Antibody Fv designs against UPF0235 protein EA379_00945

The target is UPF0235 protein EA379_00945 from Planctomycetota.

Target sequence: MTTIIEPQPDGAILLRVKAVPGARRDAIAGPLGDRLKVRVSAPPEGGRANAAICAMVAAALGVRQRDVEVVSGRSAPEKSLRVRGAPADAAARLGV

Starting Fv, with each chain numbered sequentially: VH: QVQLQESGPGLVKPSQTLSLTCTVSGDFETPFLWNWIRQPPGKGLEYIGYINKRGSTNYNPSLKSRVTISRDTSKNQFSLKLSSVTAADTAVYYCASLFQGYWGQGTLVTVSS VL: DVVMTQTPLSLPVTLGQPASISCKSSQSLLSRGGNTNLNWFQQRPGQSPKRLISLVSGRASGVPDRFSGSGSGTDFTLKISRVEAEDVGVYYCWQDPTASKTFGQGTKLEIK

Structure prediction before any mutation:
């Protein structure tokens, strides 16, 4: 069974997201099945969407943007992010 | 554009429950954490806790046994209850969306007989 | 619980001169991965607080560049390069990385 947030042995977390295109404003929207729905104005397949998603997640978790990286799904709407240095309450912050 | 406004009784008797509501105007969906902070007169800020979009809470451990934070999505509101109050709970109470930088104006609650 | 200790608690400053405020945490704020979300808030007289700095040194939108933050681990500093009359107020550090979010006691900045 896969969860939206998955702890890693080294203290990082994996965060499963679904990027939804066509938003006027980039936003973290909340759970959608086993993924965190994120709205992006840029196409989900492109690097601009990836950068925007990492920025939004970093801001929500109080980490630097470089601490959030796309580790799978760079060209797909379904992405996995690796987050270093997430706070103890990361799940609560993301609404999961 | 978000505005937050605290409301509730300005005077509460000792041993009673302090109950405040924060009404959010504008975007209730983008902020992920809704926070309560308080400030006793002439003193510093004390973090009380937050509630997230799914109703999960995180409380200041020193207050945890007396605090309940809840939300009512249909009314774009979230609320604070603090039980068994004493004079030490007299403070200006703020609601806030800290990551987005929005704060209410604050409301003074006095605990007195 | 993480205790945040600010010094000084009272800071009278001549207009146009620099000011420096220290914030020290009772334990390291480095999370795994080397990140620290240490914040500074400003509360002007009669107003709600507002955020000046996040992530140790990142100025919030609209904050003048005369405000700067620095530090790591347990020791953090807010500097104002040239104090203006509008800077009067109380400054708080606030730590976010641990589960217990805590403010420092505040530093009251006044024009002497």
């Amino acid at each position: 069974m896969t969860t939206i947030i998955e702890p890693q042995p080294d203290g990082a977390i994996l965060l499963r997201v679904k990027a939804v295109p066509g938003a006027r404003r980039d936003a973290i929207a909340g759970p959608l099945g086993d993924r965190l729905k994120v709205r992006v104005s840029a196409p989900p397949e492109g690097g601009r969407a990836n950068a925007a998603i990492c920025a939004m997640v970093a801001a929500a978790l109080g980490v630097r943007q470089r601490d959030v990286e796309v580790v799978s799904g760079r060209s797909a709407p379904e992405k996995s992010l690796r987050v270093r240095g997430a706070p103890a309450d990361a799940a609560a912050r993301l609404g999961v | 554009q978000v505005q937050l406004q605290e409301s509730g009784p300005g005077l509460v008797k000792p041993s009673q429950t302090l109950s405040l509501t924060c009404t959010v105007s504008g975007d209730f969906e983008t902020p992920f954490l809704w926070n309560w902070i308080r400030q006793p007169p002439g003193k510093g800020l004390e973090y009380i806790g937050y509630i997230n979009k799914r109703g999960s809470t995180n409380y200041n451990p020193s207050l945890k046994s007396r605090v309940t934070i809840s939300r009512d999505t249909s009314k774009n509101q979230f609320s604070l209850k603090l039980s068994s109050v004493t004079a030490a709970d007299t403070a200006v109470y703020y609601c806030a969306s800290l990551f987005q930088g929005y704060w209410g104006q604050g409301t003074l609650v006095t605990v007195s007989s | 619980d993480v205790v945040m200790t600010q010094t000084p608690l009272s800071l009278p400053v001549t207009l146009g001169q620099p000011a420096s405020i220290s914030c020290k945490s009772s334990q390291s704020l480095l999370s795994r991965g080397g990140n620290t979300n240490l914040n500074w808030f400003q509360q002007r007289p009669g107003q709600s607080p507002k955020r000046l700095i996040s992530l140790v040194s990142g100025r919030a939108s609209g904050v003048p560049d005369r405000f700067s933050g620095s530090g790591s681990g347990t020791d953090f500093t807010l500097k104002i390069s040239r104090v203006e009359a509008e800077d009067v107020g109380v400054y708080y550090c606030w730590q976010d990385p641990t589960a217990s979010k805590t403010f420092g006691q505040g530093t009251k900045l006044e024009i002497k």

All structures and binding effects described here are computed predictions, and none is an experimental measurement.

1. Light N37->F, in CDR-L1, is predicted to bind much more tightly. The asparagine rests against target G62, whereas the phenylalanine reaches target loop residues V63, A86 and P87, a nonpolar patch that probably suits a ring. Elsewhere, heavy E29 gains a salt bridge to target R39, and heavy P31 and L33 add packing, while heavy Y50 and light S31 lose hydrogen bonds. This design becomes the parent sequence.

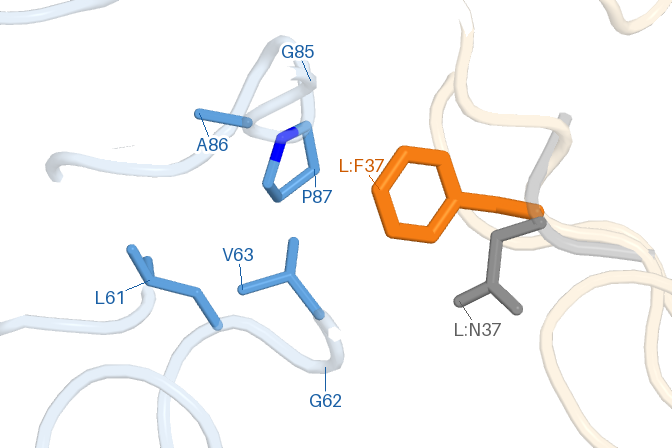
Light N37->F near target V63, A86 and P87, with the old binder laid onto the new pose, the old side chain gray, the new one orange and the target blue. In every panel, a dashed line is a polar contact in that particular model; a bond that most other predictions lack is treated as absent in the text.

2. Heavy F99->Y, in CDR-H3, leaves computed binding about the same. The phenylalanine only grazes target helix residues A59, A60 and R93; the tyrosine lies against R93 and hydrogen-bonds to it. That bond may simply repay the cost of taking the hydroxyl out of water. The parent sequence keeps phenylalanine.

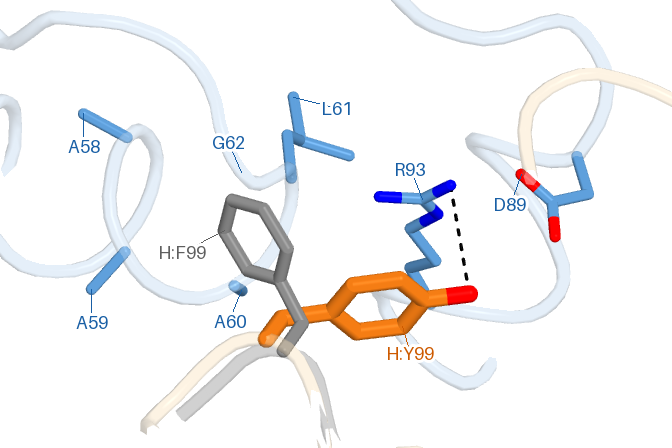
Heavy F99->Y with target A59, A60 and R93.

3. Heavy R54->Y, in CDR-H2, gives a large predicted loss. Arginine lies along G95 and V96 at the target's C-terminus. Tyrosine instead meets target G30 and P31 and hydrogen-bonds to the backbone of A29 and G30, while heavy Q100 loses its bond to the target A59 backbone. The new bonds apparently cannot replace what the flexible, charged arginine provides, and the change is dropped.

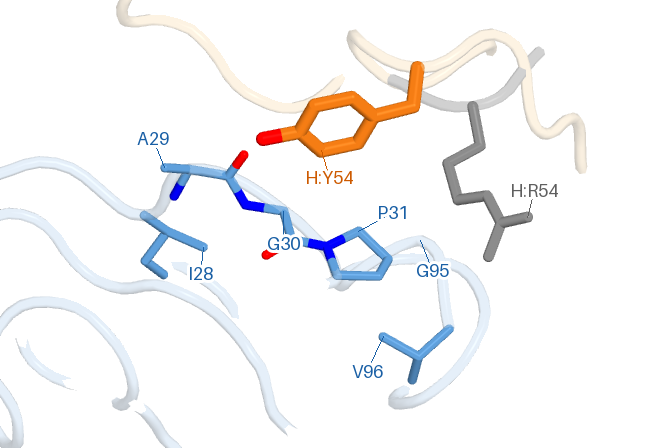
Heavy R54->Y with target A29, G30, P31, G95 and V96.

4. With heavy L33->Q, in CDR-H1, computed binding goes down sharply. Leucine sits against target helix residues A92 and R93, but glutamine only brushes them and D89. A branched hydrocarbon likely covers the alanine and the arginine's aliphatic stem better than a polar amide can. Leucine stays.

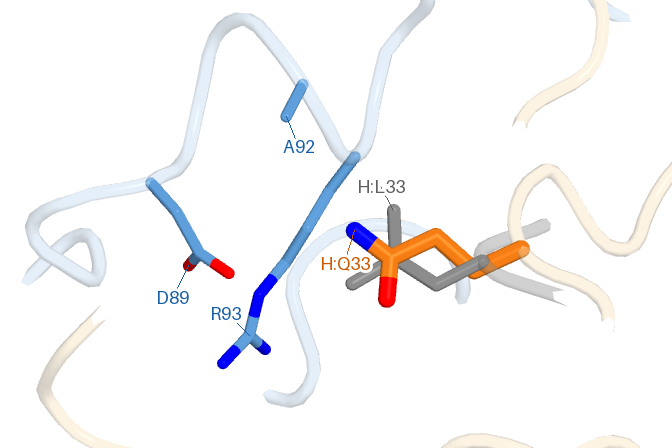
Heavy L33->Q beside target D89, A92 and R93.

5. The design with heavy N52->Y, in CDR-H2, is predicted to bind far more weakly. Asparagine hydrogen-bonds to the backbone of target A92. Tyrosine trades that bond for packing against A92 and G95, and nearby heavy R54 loses contact with target V96. The site seems to need a short polar group, and the ring may also displace its neighbour. The change is not kept.

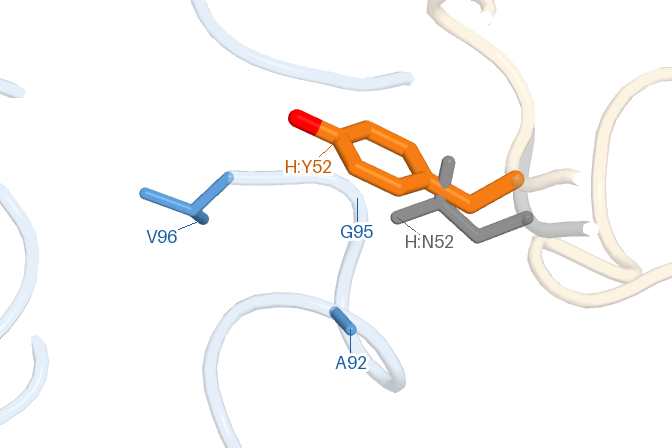
Heavy N52->Y with target A92, G95 and V96.

6. Heavy D27->N, in CDR-H1, makes little difference to predicted binding. Aspartate has no consistent target contact, and asparagine only skims target R25, so the charge appears unimportant here. Heavy P31 loses contact with target L94, and heavy K53 its bond to the target A29 backbone, at no evident cost. The parent sequence stands.

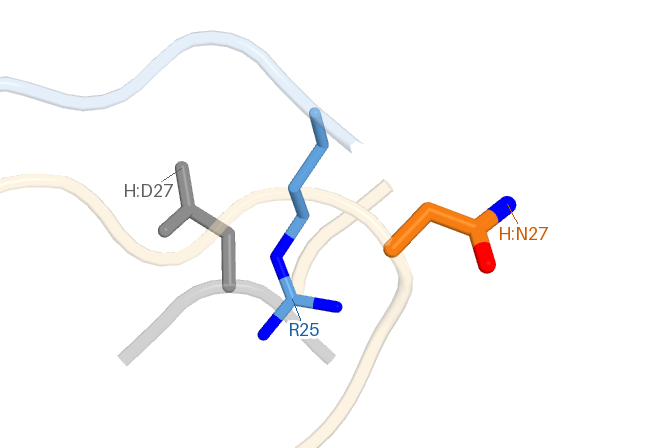
Heavy D27->N near target R25, with the old binder laid onto the new pose.

7. Computed binding holds level with heavy P31->H, in CDR-H1. Histidine keeps the proline's contacts with target I28 and L94 and extends to G95. Heavy D27 now meets target R25, while heavy Q100 loses its bond to the target A59 backbone. These shifts may cancel, and proline is retained.

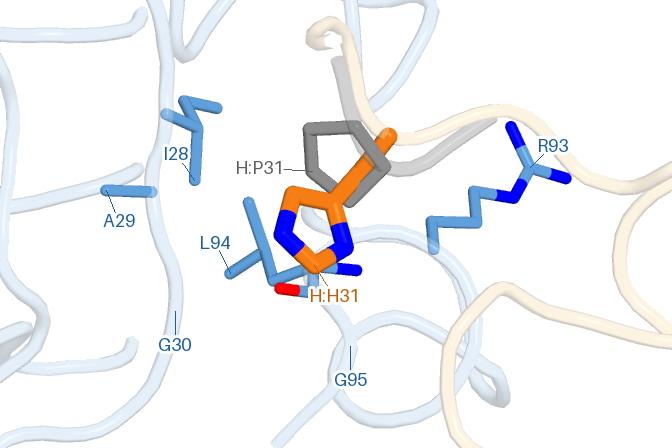
Heavy P31->H with target I28, L94 and G95.

8. Light N35->T, in CDR-L1, is predicted to bind worse. Both residues touch target G85 and hydrogen-bond to its backbone, but only asparagine also bonds to target D67. Its longer amide can probably bridge these partners where threonine's hydroxyl cannot. The parent sequence keeps asparagine.

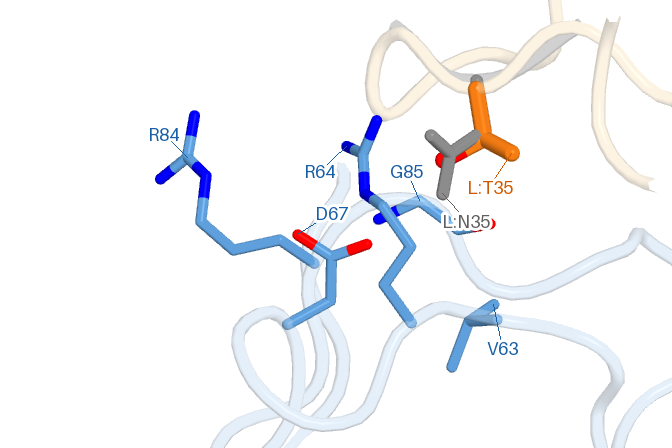
Light N35->T with target D67 and G85.

9. Heavy F32->P, in CDR-H1, brings a predicted gain. In the parent sequence the phenylalanine has no lasting contact with the target, whereas proline settles against target helix residues A60 and R93. Its rigid ring may also help shape the binder loop. Heavy P31 gives up target I28 and L94, and heavy L33 gives up target A92, which suggests that the loop shifts. This design is the new parent sequence.

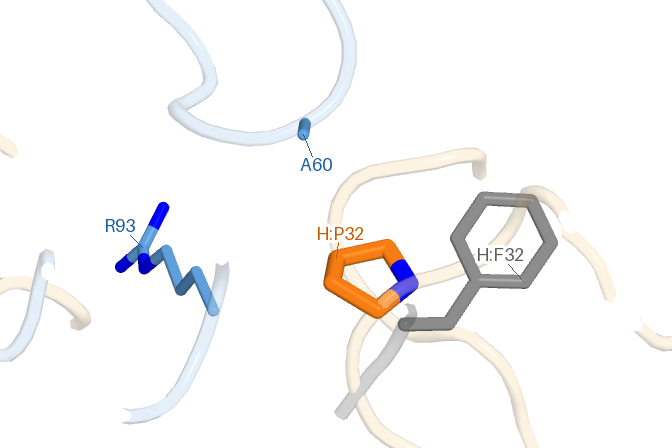
Heavy F32->P beside target A60 and R93.

10. With light P97->L, in CDR-L3, computed binding goes up. Proline makes backbone-to-backbone hydrogen bonds with target A88 and D89, and leucine keeps only the A88 bond, so the local contacts do not explain the gain. The benefit may be indirect: light S31 regains its bond to the target G85 backbone, and light F37 now also touches G85. The change joins the parent sequence.

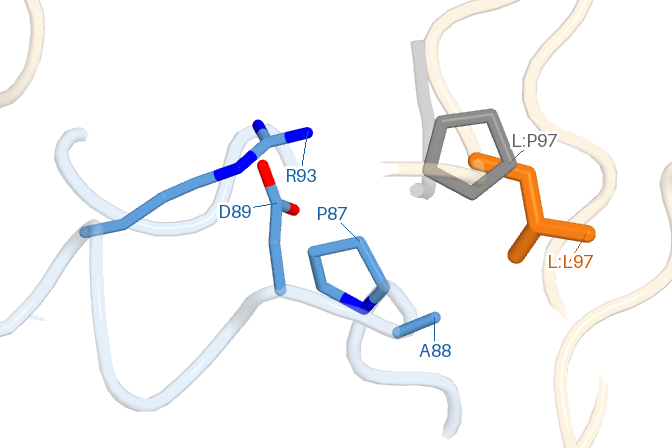
Light P97->L with target P87, A88 and D89.

11. Heavy F99->I, in CDR-H3, is predicted to bind about as well as the parent sequence. Phenylalanine now rests on target G62; isoleucine meets target R93 instead, and heavy L33 recovers target A92. Together with the tyrosine design, this suggests a position tolerant of several bulky side chains. Phenylalanine remains.

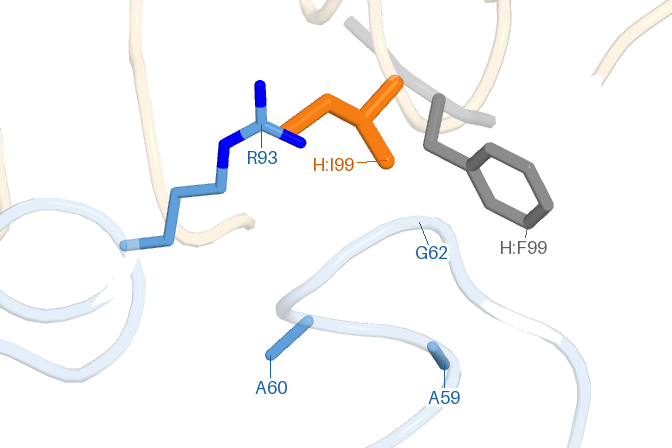
Heavy F99->I with target A60, G62 and R93.

12. A predicted loss follows light S31->Q, in CDR-L1. Serine touches target G85 and hydrogen-bonds to its backbone. Glutamine still touches G85 but bonds to the A86 backbone. Its extra length may nudge the whole Fv, since heavy P32 loses target A60 and R93 and heavy K53 loses target I28, although heavy E29 and T30 gain contacts. Serine is kept.

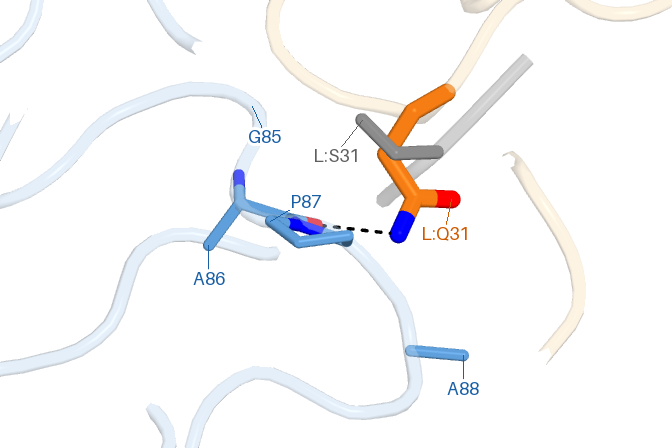
Light S31->Q beside target G85 and A86.

13. Light F37->H, in CDR-L1, leaves predicted binding essentially unchanged. Phenylalanine covers target V63, G85, A86 and P87. Histidine retains the P87 packing and adds a hydrogen bond to the G85 backbone, which may offset the lost nonpolar contact. A flat ring thus seems to be what the original asparagine lacks. The parent sequence keeps phenylalanine.

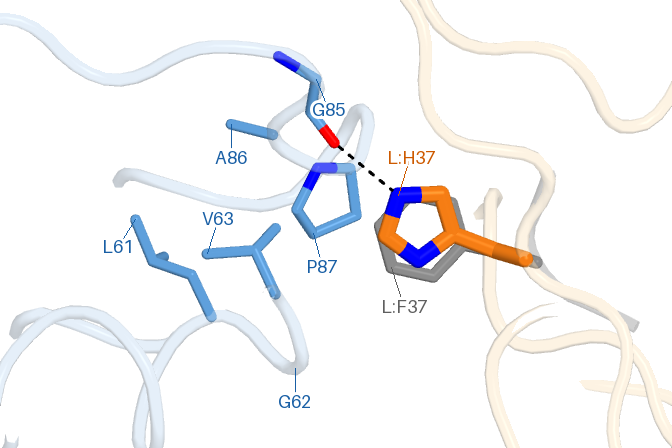
Light F37->H with target V63, G85, A86 and P87.

14. Light S31->G, in CDR-L1, is predicted to bind much worse. Serine's hydrogen bond and packing at target G85 vanish, and glycine makes no stable contact. Light F37 also loses target G85 and light L97 its bond to target A88, though light N35 gains a bond to target R64. With glutamine also unfavourable, a short hydroxyl side chain appears to hold this region in register. The change is discarded.

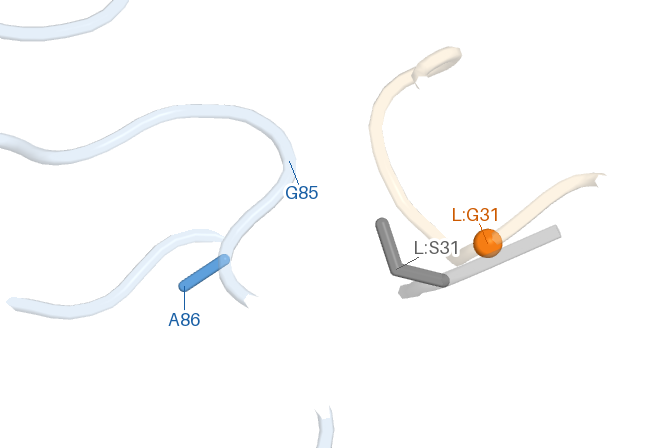
Light S31->G near target G85 and A86.

15. Light G58->N, in CDR-L2, produces no clear shift in computed binding. Glycine and asparagine both make only glancing contact with target R64, so the added amide probably sits too far out to matter. Glycine stays.

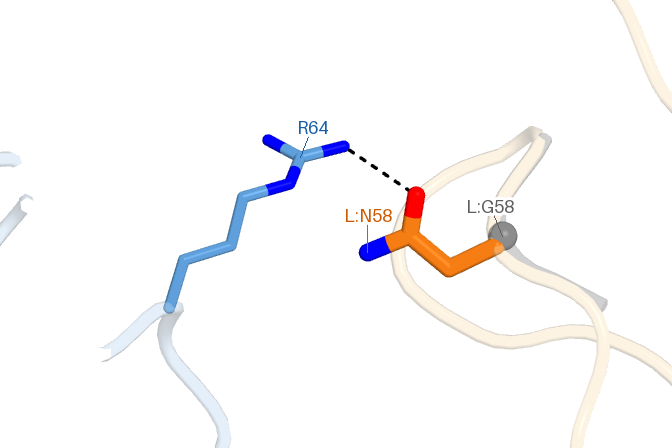
Light G58->N near target R64.

The best overall is design 10, which carries light N37->F, heavy F32->P and light P97->L. It is predicted to bind far better than the starting Fv, and its interface is modelled with confidence.

Final sequence: VH: QVQLQESGPGLVKPSQTLSLTCTVSGDFETPPLWNWIRQPPGKGLEYIGYINKRGSTNYNPSLKSRVTISRDTSKNQFSLKLSSVTAADTAVYYCASLFQGYWGQGTLVTVSS VL: DVVMTQTPLSLPVTLGQPASISCKSSQSLLSRGGNTFLNWFQQRPGQSPKRLISLVSGRASGVPDRFSGSGSGTDFTLKISRVEAEDVGVYYCWQDLTASKTFGQGTKLEIK

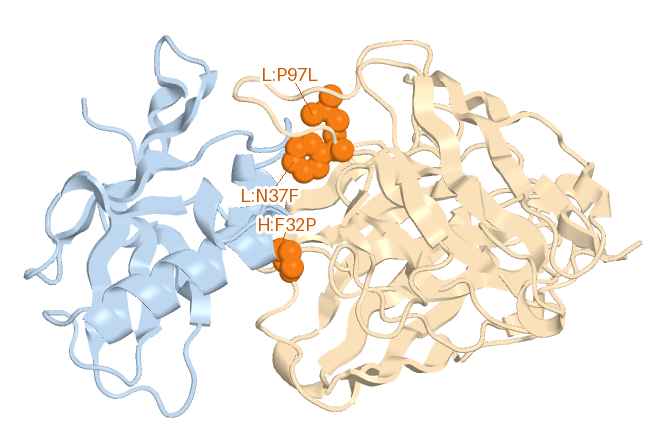
The final complex, with the target pale blue, the binder pale orange and the side chains that differ from the start as orange spheres.

The predictions favor a binder that holds both the target's G85 to D89 loop and the adjoining helix at A92 and R93. On the loop side, they favor a ring at light 37, either phenylalanine or histidine, a serine at light 31 bonded to the target G85 backbone, and an asparagine at light 35 linking target G85 and D67. Leucine is preferred to proline at light 97, perhaps indirectly. Light D96 and K101 form modelled salt bridges with target R93 and D89 respectively, though no design tests them.

On the helix side, the predictions favor compact nonpolar residues, with proline at heavy 32 and leucine at heavy 33. They also favor asparagine at heavy 52 for the target A92 backbone and arginine at heavy 54 beside target G95. Heavy 27, 31 and 99 and light 58 tolerate the changes tried without benefit. The changes to avoid are tyrosine at heavy 52 or 54, glutamine at heavy 33, threonine at light 35, and lengthening or removing the side chain at light 31. A new hydrogen bond alone does not ensure a predicted gain, especially when it displaces existing contacts.